# A nanobody against a VOC domain protein

A binder at this site has to pair with exposed charges and hydroxyl groups, which water already solvates well, while covering the nonpolar side chains between them. The site is a patchwork of strands and loops on a VOC domain-containing protein from Gammaproteobacteria, and the sequence may represent just one domain of it. Every structure and binding outcome described here is a computational prediction, with no measurement behind it.

Target sequence: MFSLDSIVLYVEDVQRSMAFYAKAFNCEPKLLSPTFAALDFASNVKITLKQTDALTPASTVKGGGTELSIPVTDKEMLDSLFDKWSQQGVEFAQEREESVYGINFVAIDPDGHRIRIFS

Starting nanobody: EVQLVESGGGLVRAGGSLRLSCAASLRTSSGMSVEMGWFRQDPGKEREFVAAITWKRGVTSYPDSVKGRFTISKDNARNAVYLQMNNLKPEDTAVYYCAVFLQSGYGSNVEVYWGQGTQVTVSS

Folding the sequences together gives this model.
């Protein structure tokens, strides 16, 4: 059994992504270096942002191939988040619907990383 | 154990240019990621990011407020970075700090070292 220390999201522009997550999750991202930031909205895993072209070793793979799957307490919280993110102009890959995840929707961050909220 | 020496600050008229230099006493292991850059600070405000460059591959970063006007460059042989500041505006007036960011992993602490600062004053 392994302990996961962190997930690194590849992003084109760290400042842009910090602003997106700060607004969407009402959190305070921390800039650790000009190309690297930490997000503070998840309690059980460290989620970080790294500028894609500043990765070591270098990567030819861009961000966007990741999904964060986040359960919320109930449908009321899910509806509230959907309404909030819609008003903020967040792009969605899937609006609210019922599926094997229960009621859920899928948002897209500036680099195409997916955020699934489900109840 | 990293020492940074800035130079090149001063007084300049709006529209003018200055070139800041920062020399680092830096030893890096092959496993470390190194970034160097410039931040600026007005009295009573937080430090604002200005420019950075990755040491190995030379990838640069700038905020929108200075894009197209400021250029960061490096000289690996001299362990130095330079900030060319063109078309200076009164709002660019600040103390400019050189910084080095050392990182050995993405989930680990980033060590940050700051220079003493050099004053840049842009008059109308």
């Amino acid at each position: 059994m392994f302990s996961l220390d962190s997930i690194v999201l590849y992003v084109e522009d760290v400042q842009r992504s910090m602003a997106f997550y700060a607004k969407a999750f009402n959190c305070e991202p921390k800039l650790l270096s000009p190309t690297f930031a930490a997000l503070d909205f998840a309690s059980n895993v460290k989620i970080t942002l790294k500028q894609t072209d500043a990765l070591t070793p270098a990567s030819t793979v861009k961000g966007g191939g990741t999904e964060l799957s986040i359960p919320v307490t109930d449908k009321e919280m899910l509806d509230s988040l959907f309404d909030k993110w819609s008003q903020q102009g967040v792009e969605f890959a899937q609006e609210r619907e019922e599926s094997v995840y229960g009621i859920n929707f899928v948002a897209i961050d500036p680099d195409g990383h997916r955020i699934r909220i489900f109840s | 154990e990293v020492q940074l020496v800035e130079s090149g600050g001063g007084l300049v008229r709006a529209g003018g240019s200055l070139r800041l230099s920062c020399a680092a006493s830096l030893r890096t292991s092959s496993g470390m990621s190194v970034e160097m850059g410039w931040f600026r600070q007005d009295p009573g405000k937080e430090r604002e990011f200005v420019a950075a460059i990755t040491w190995k591959r030379g990838v640069t970063s700038y905020p929108d407020s200075v894009k197209g006007r400021f250029t960061i460059s490096k000289d690996n042989a001299r362990n130095a970075v330079y900030l060319q500041m063109n078309n200076l505006k009164p709002e660019d007036t600040a103390v400019y700090y050189c910084a080095v960011f050392l990182q050995s992993g993405y989930g680990s602490n980033v060590e940050v070292y700051w220079g003493q600062g050099t004053q840049v004053t842009v008059s109308s």

Numbering runs sequentially along each chain and follows no antibody scheme. Each mutant is made from the best design so far, the incumbent, and compared with it.

## The starting interface

The target's loop residue P34 lies against the binder's F39 and F49 (framework), A52 (CDR2) and F101 (CDR3). Beside this cluster, E35 of CDR1 hydrogen bonds to target S33 and T35 and forms a salt bridge with target K50. In CDR2, R57 hydrogen bonds to the backbone of target D53 and L55, V59 rests on target D53, and S61 hydrogen bonds to target Q51. V110 of CDR3 covers target L32 and F36.

## CDR2 and CDR3 contacts

The S61T, S108D mutant is predicted to bind the target better. In CDR3, S108 has no stable partner, whereas D108 lies against target K46 and forms a salt bridge with it. In CDR2, T61 gives up the serine's hydrogen bond and only grazes target T35 and Q51. The binder's G107 backbone also gains a hydrogen bond to target D5, while F39 leaves target P34. The new charge pair is a plausible source of the gain, though the mutations are not separated here. Both carry forward.

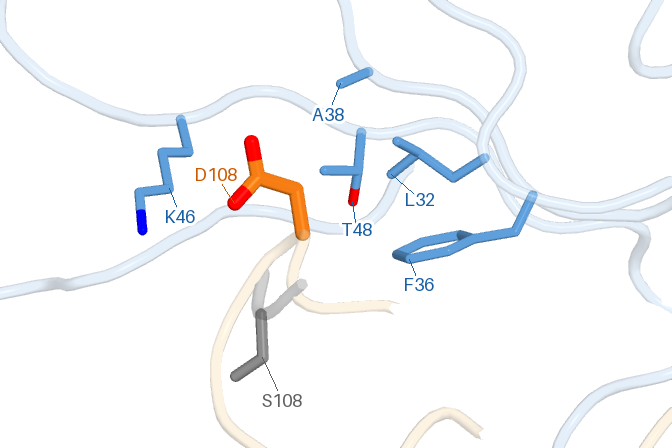
S108D near target L32, F36, A38, K46 and T48, with the old binder laid onto the new pose, the old side chain gray, the new one orange and target residues blue. These views use one predicted model apiece and draw its polar contacts as dashes; only those that persist from model to model count as bonds in the text.

For Y106F, predicted affinity is flat. This CDR3 ring only brushes target D5 with or without its hydroxyl, so the hydroxyl seems to contribute little. The incumbent keeps its tyrosine.

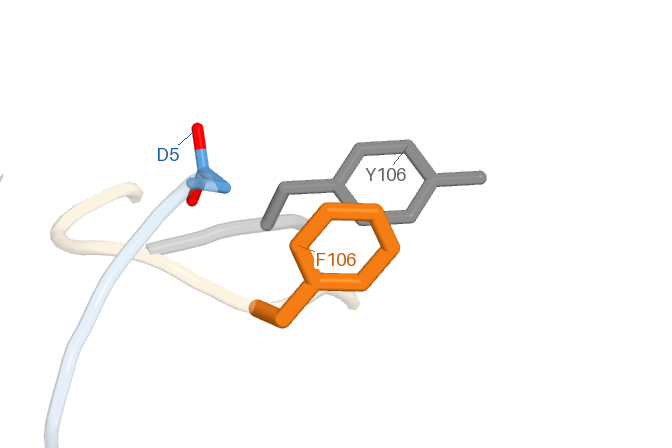
Y106F beside target D5.

For modelled binding, T54I with D108S makes little difference. In CDR2, T54 skims target A54, while the nonpolar I54 packs against both A54 and T35. S108 gives up the salt bridge to target K46 and settles on target F36. Elsewhere, binder F39 reaches target L31, but V59 leaves target D53 and the G107 hydrogen bond disappears. Added packing may offset the lost charge pair. Neither mutation is kept.

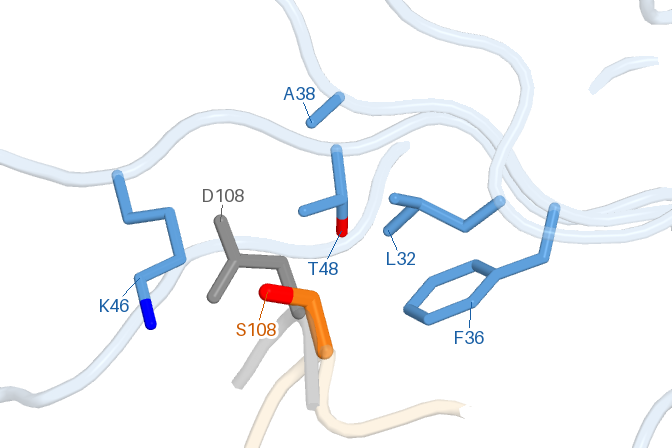
D108S among target L32, F36, A38, K46 and T48.

The V59R, V112W mutant is expected to bind far worse. In the incumbent, V59 packs against target D53 and V112 of CDR3 just reaches target L32. The mutant cannot be placed on the target with confidence, so its contacts are unknown. An arginine near an aspartate looks attractive, but both replacements are much larger than valine and either might crowd the interface. The incumbent stands.

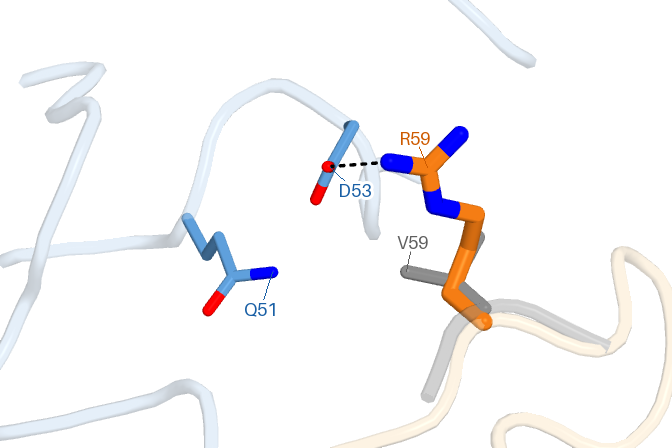
V59R near target Q51 and D53.

With G105S, predicted affinity goes up. Neither residue makes a lasting target contact at this CDR3 position, so the effect appears indirect. Serine allows fewer backbone conformations than glycine and may bias the loop toward a useful shape.

Around it, binder E35 gains a hydrogen bond to the backbone of target T35, T61 gains one to target Q51, and Y106 settles on target D5. Binder Q103 leaves target F36, G107 loses its hydrogen bond, and D108 keeps its salt bridge but no longer packs against target K46. G105S joins the incumbent.

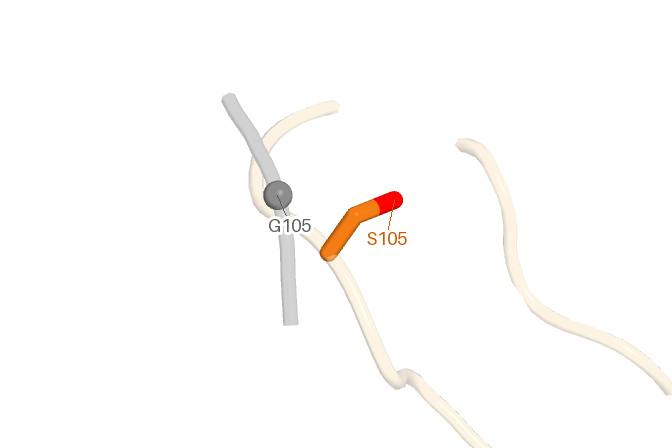
G105S, with no target residue close enough to be drawn.

The combination of R57T and D108S is harmful to predicted binding. The long R57 reaches the backbone of target D53 and L55 and lies against target A58, whereas the short threonine finds no steady partner. S108 replaces the salt bridge to target K46 with a hydrogen bond and shifts its packing from target L32 to F36. The new E35 and Y106 contacts are lost too. Either mutation could account for the decline, and both are dropped.

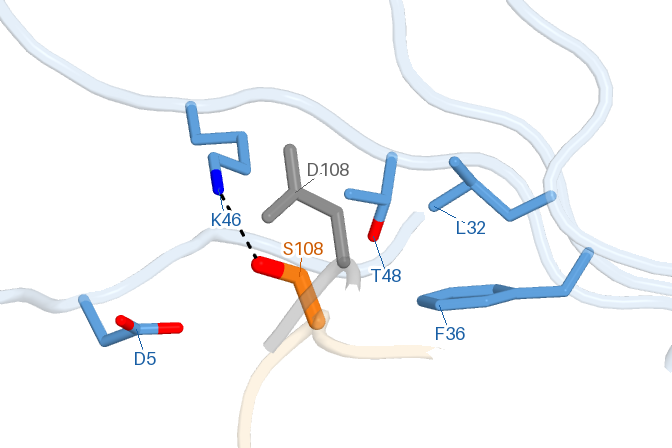
D108S among target D5, L32, F36, K46 and T48.

## Around the target's P34 and T35

The A52Y, T60N mutant binds far worse in the prediction. Where the small A52 simply sits on target P34, the tyrosine touches P34 and T35 and hydrogen bonds to target Q51. Its CDR2 partner N60 loses the threonine's faint contact with Q51. The whole pose shifts, and binder T61 loses its own hydrogen bond to Q51 while E35 loses the one to the target backbone. The ring may make its extra contacts at the cost of displacing the nanobody. The incumbent is unchanged.

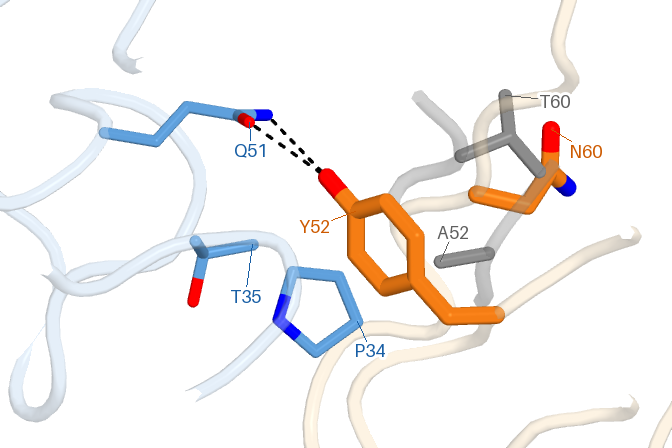
A52Y and T60N near target P34, T35 and Q51.

For E35I with T54S, predicted affinity is sharply down. The E35 carboxylate accepts hydrogen bonds from target S33 and T35 and pairs with target K50. Isoleucine can do none of this and merely packs against target P34. S54 also loses the threonine's slight contact with target T35 and A54. Loss of the glutamate's network is the likelier cause, although it is not tested alone. Neither mutation carries forward.

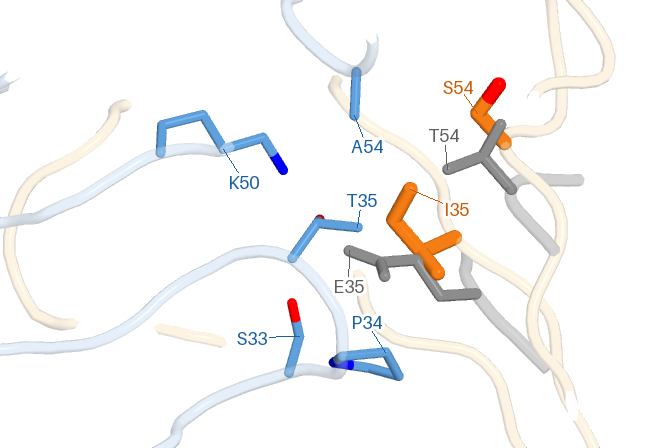
E35I and T54S among target S33, P34, T35, K50 and A54.

Together, E35K and D108F are very harmful to modelled binding, and no reliable pose emerges. The pair removes the acidic partners of target K50 and K46, along with the hydrogen bonds of E35. It may also bring a positive charge up against K50, and a phenyl ring cannot balance K46. The incumbent keeps both acids.

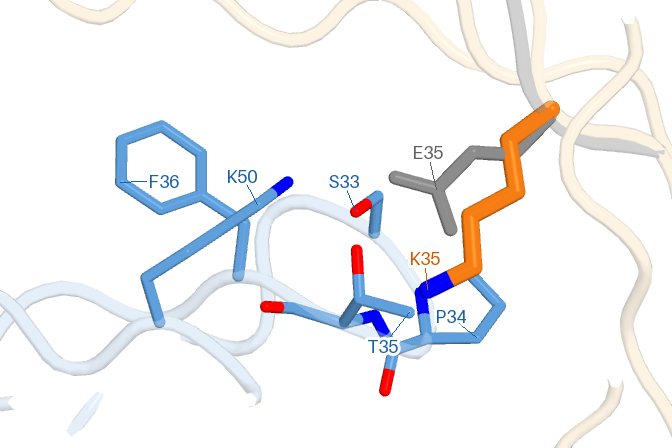
E35K near target S33, P34, T35, F36 and K50, with the mutant laid onto the earlier design's pose.

The T54F mutant is expected to bind about as well as the incumbent. The ring packs against target A54, which the threonine only grazes along with T35. Binder Y106 moves from target D5 to K50 and L55, and Q103 returns to target F36. Position 54 apparently has room for bulk, but filling it brings no net gain, so threonine stays.

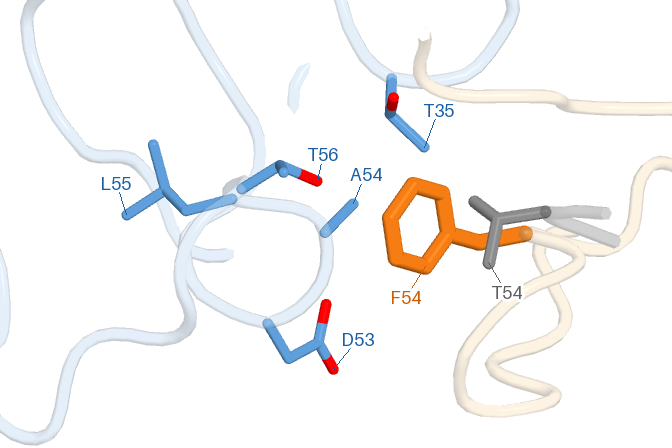
T54F near target T35, D53, A54, L55 and T56.

## CDR1 and the contacts across the site

With S33E and V112T, predicted affinity is up. The binder's S33 in CDR1 has no steady contact, while the longer glutamate reaches target T56, packing against it and forming a hydrogen bond. T112 is about the size of valine and skims target L32 just as lightly. Binder D108 regains its packing on target K46, and E35 loses its backbone hydrogen bond. The T56 contact is the most visible explanation, but a contribution from V112T cannot be excluded. Both enter the incumbent.

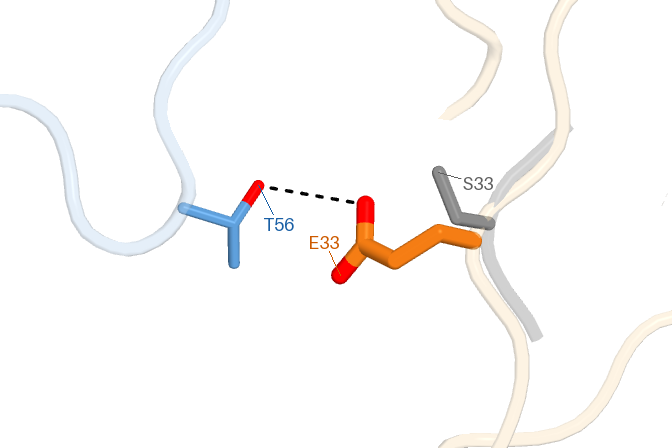
S33E beside target T56.

For computed binding, A52L with D108E is harmful. Leucine touches target P34 as alanine does, adding bulk without a new partner. E108 keeps the negative charge but loses the salt bridge to target K46, lying instead against target L32 and A38. Binder Q103 gains contacts with target F36 and K50, and Y106 moves from target D5 to V8. One extra methylene may misplace the carboxylate, or the leucine may crowd the proline. Both mutations are dropped.

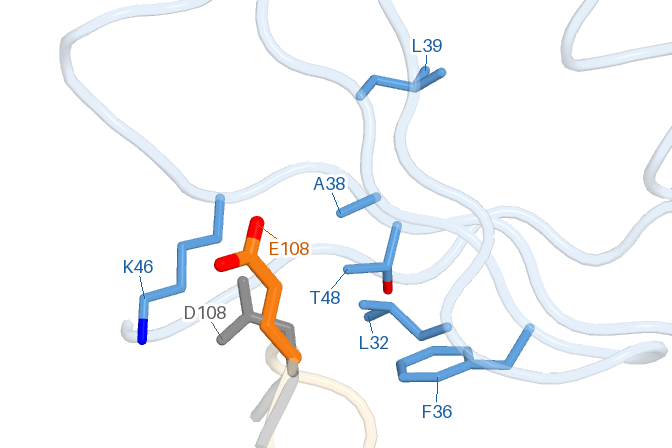
D108E among target L32, F36, A38, L39, K46 and T48.

The T54I, D108S mutant, made now from the current incumbent, is predicted to bind far worse. I54 again packs against target T35 and A54, and S108 lies on target F36 with a hydrogen bond to K46 in place of the salt bridge. Binder E33 gains a salt bridge to target K50 and F49 reaches target Q15, but V59 and Y106 lose their contacts. Binder D64 also comes close to target D13, a potentially repulsive pairing.

The same mutations were neutral before G105S, S33E and V112T, so their effect seems to depend on background, and the contacts only partly explain the difference. The incumbent stands.

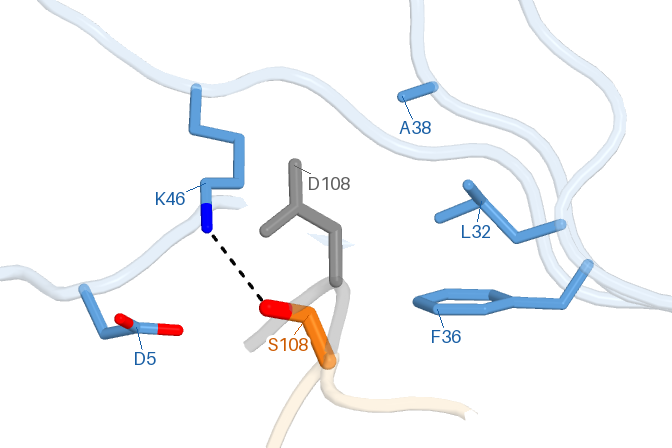
D108S among target D5, L32, F36, A38 and K46.

For A52Q with F101D, predicted affinity falls steeply and the binder has no dependable placement. In the incumbent, both positions touch target P34, and F101 also covers target S33. Proline's ring suits nonpolar neighbors, so an amide and a carboxylate would probably be costly to bury against it. Neither mutation is kept.

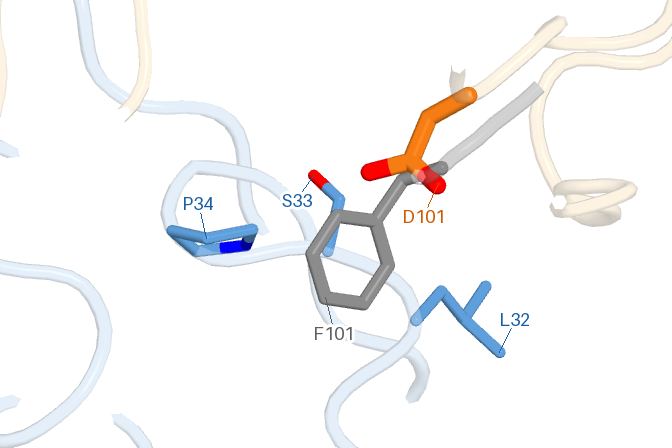
F101D near target L32, S33 and P34.

The combination of V59K and F101N is very harmful to predicted binding, again leaving the pose unresolved. It replaces the valine on target D53 with a long, charged side chain and the ring on target S33 and P34 with a small amide. Both positions have now fared badly with polar replacements, though always alongside a second mutation. The incumbent is retained.

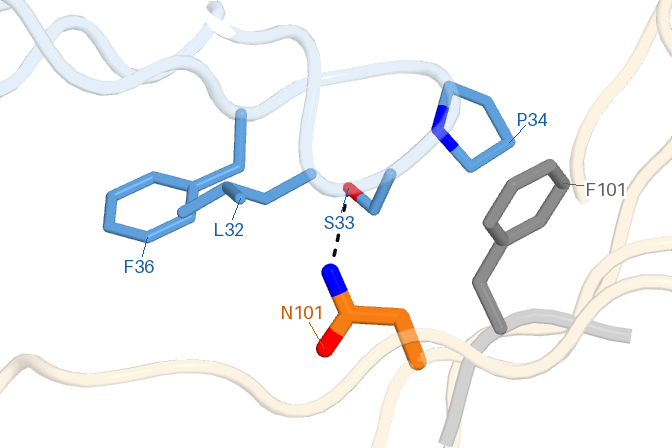
F101N near target L32, S33, P34 and F36.

## The resulting design

The best design overall carries S33E, S61T, G105S, S108D and V112T. It is predicted to bind far better than the starting nanobody, and its interface is modelled with confidence.

Final sequence: EVQLVESGGGLVRAGGSLRLSCAASLRTSSGMEVEMGWFRQDPGKEREFVAAITWKRGVTTYPDSVKGRFTISKDNARNAVYLQMNNLKPEDTAVYYCAVFLQSSYGDNVETYWGQGTQVTVSS

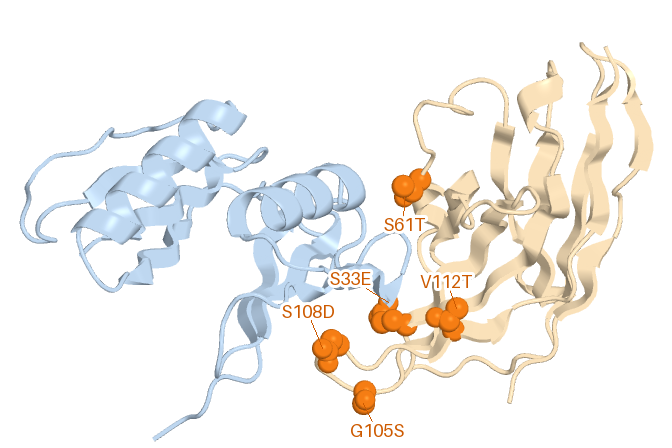
The whole final complex, with the target pale blue, the binder pale orange and the side chains that differ from the start as orange spheres.

## What this target wants

The predictions favor nonpolar cover for target P34, supplied by F39, F49, a small A52 and an aromatic F101, with V110 over target L32 and F36. Around this they favor well-placed acids: E35 for target S33, T35 and K50, D108 for target K46, and E33 for target T56. In CDR2 they favor the reach of R57 to the target backbone, a compact V59 on target D53, and a hydroxyl at 61 for target Q51. Serine is preferred to glycine at 105 despite making no direct contact.

Extra bulk at 54 and removal of the Y106 hydroxyl bring no predicted gain. The changes to avoid, all judged from paired mutations, are larger residues at 52, long basic ones at 59, polar ones at 101, shortening R57, losing the acid at 35, and replacing D108, even with glutamate.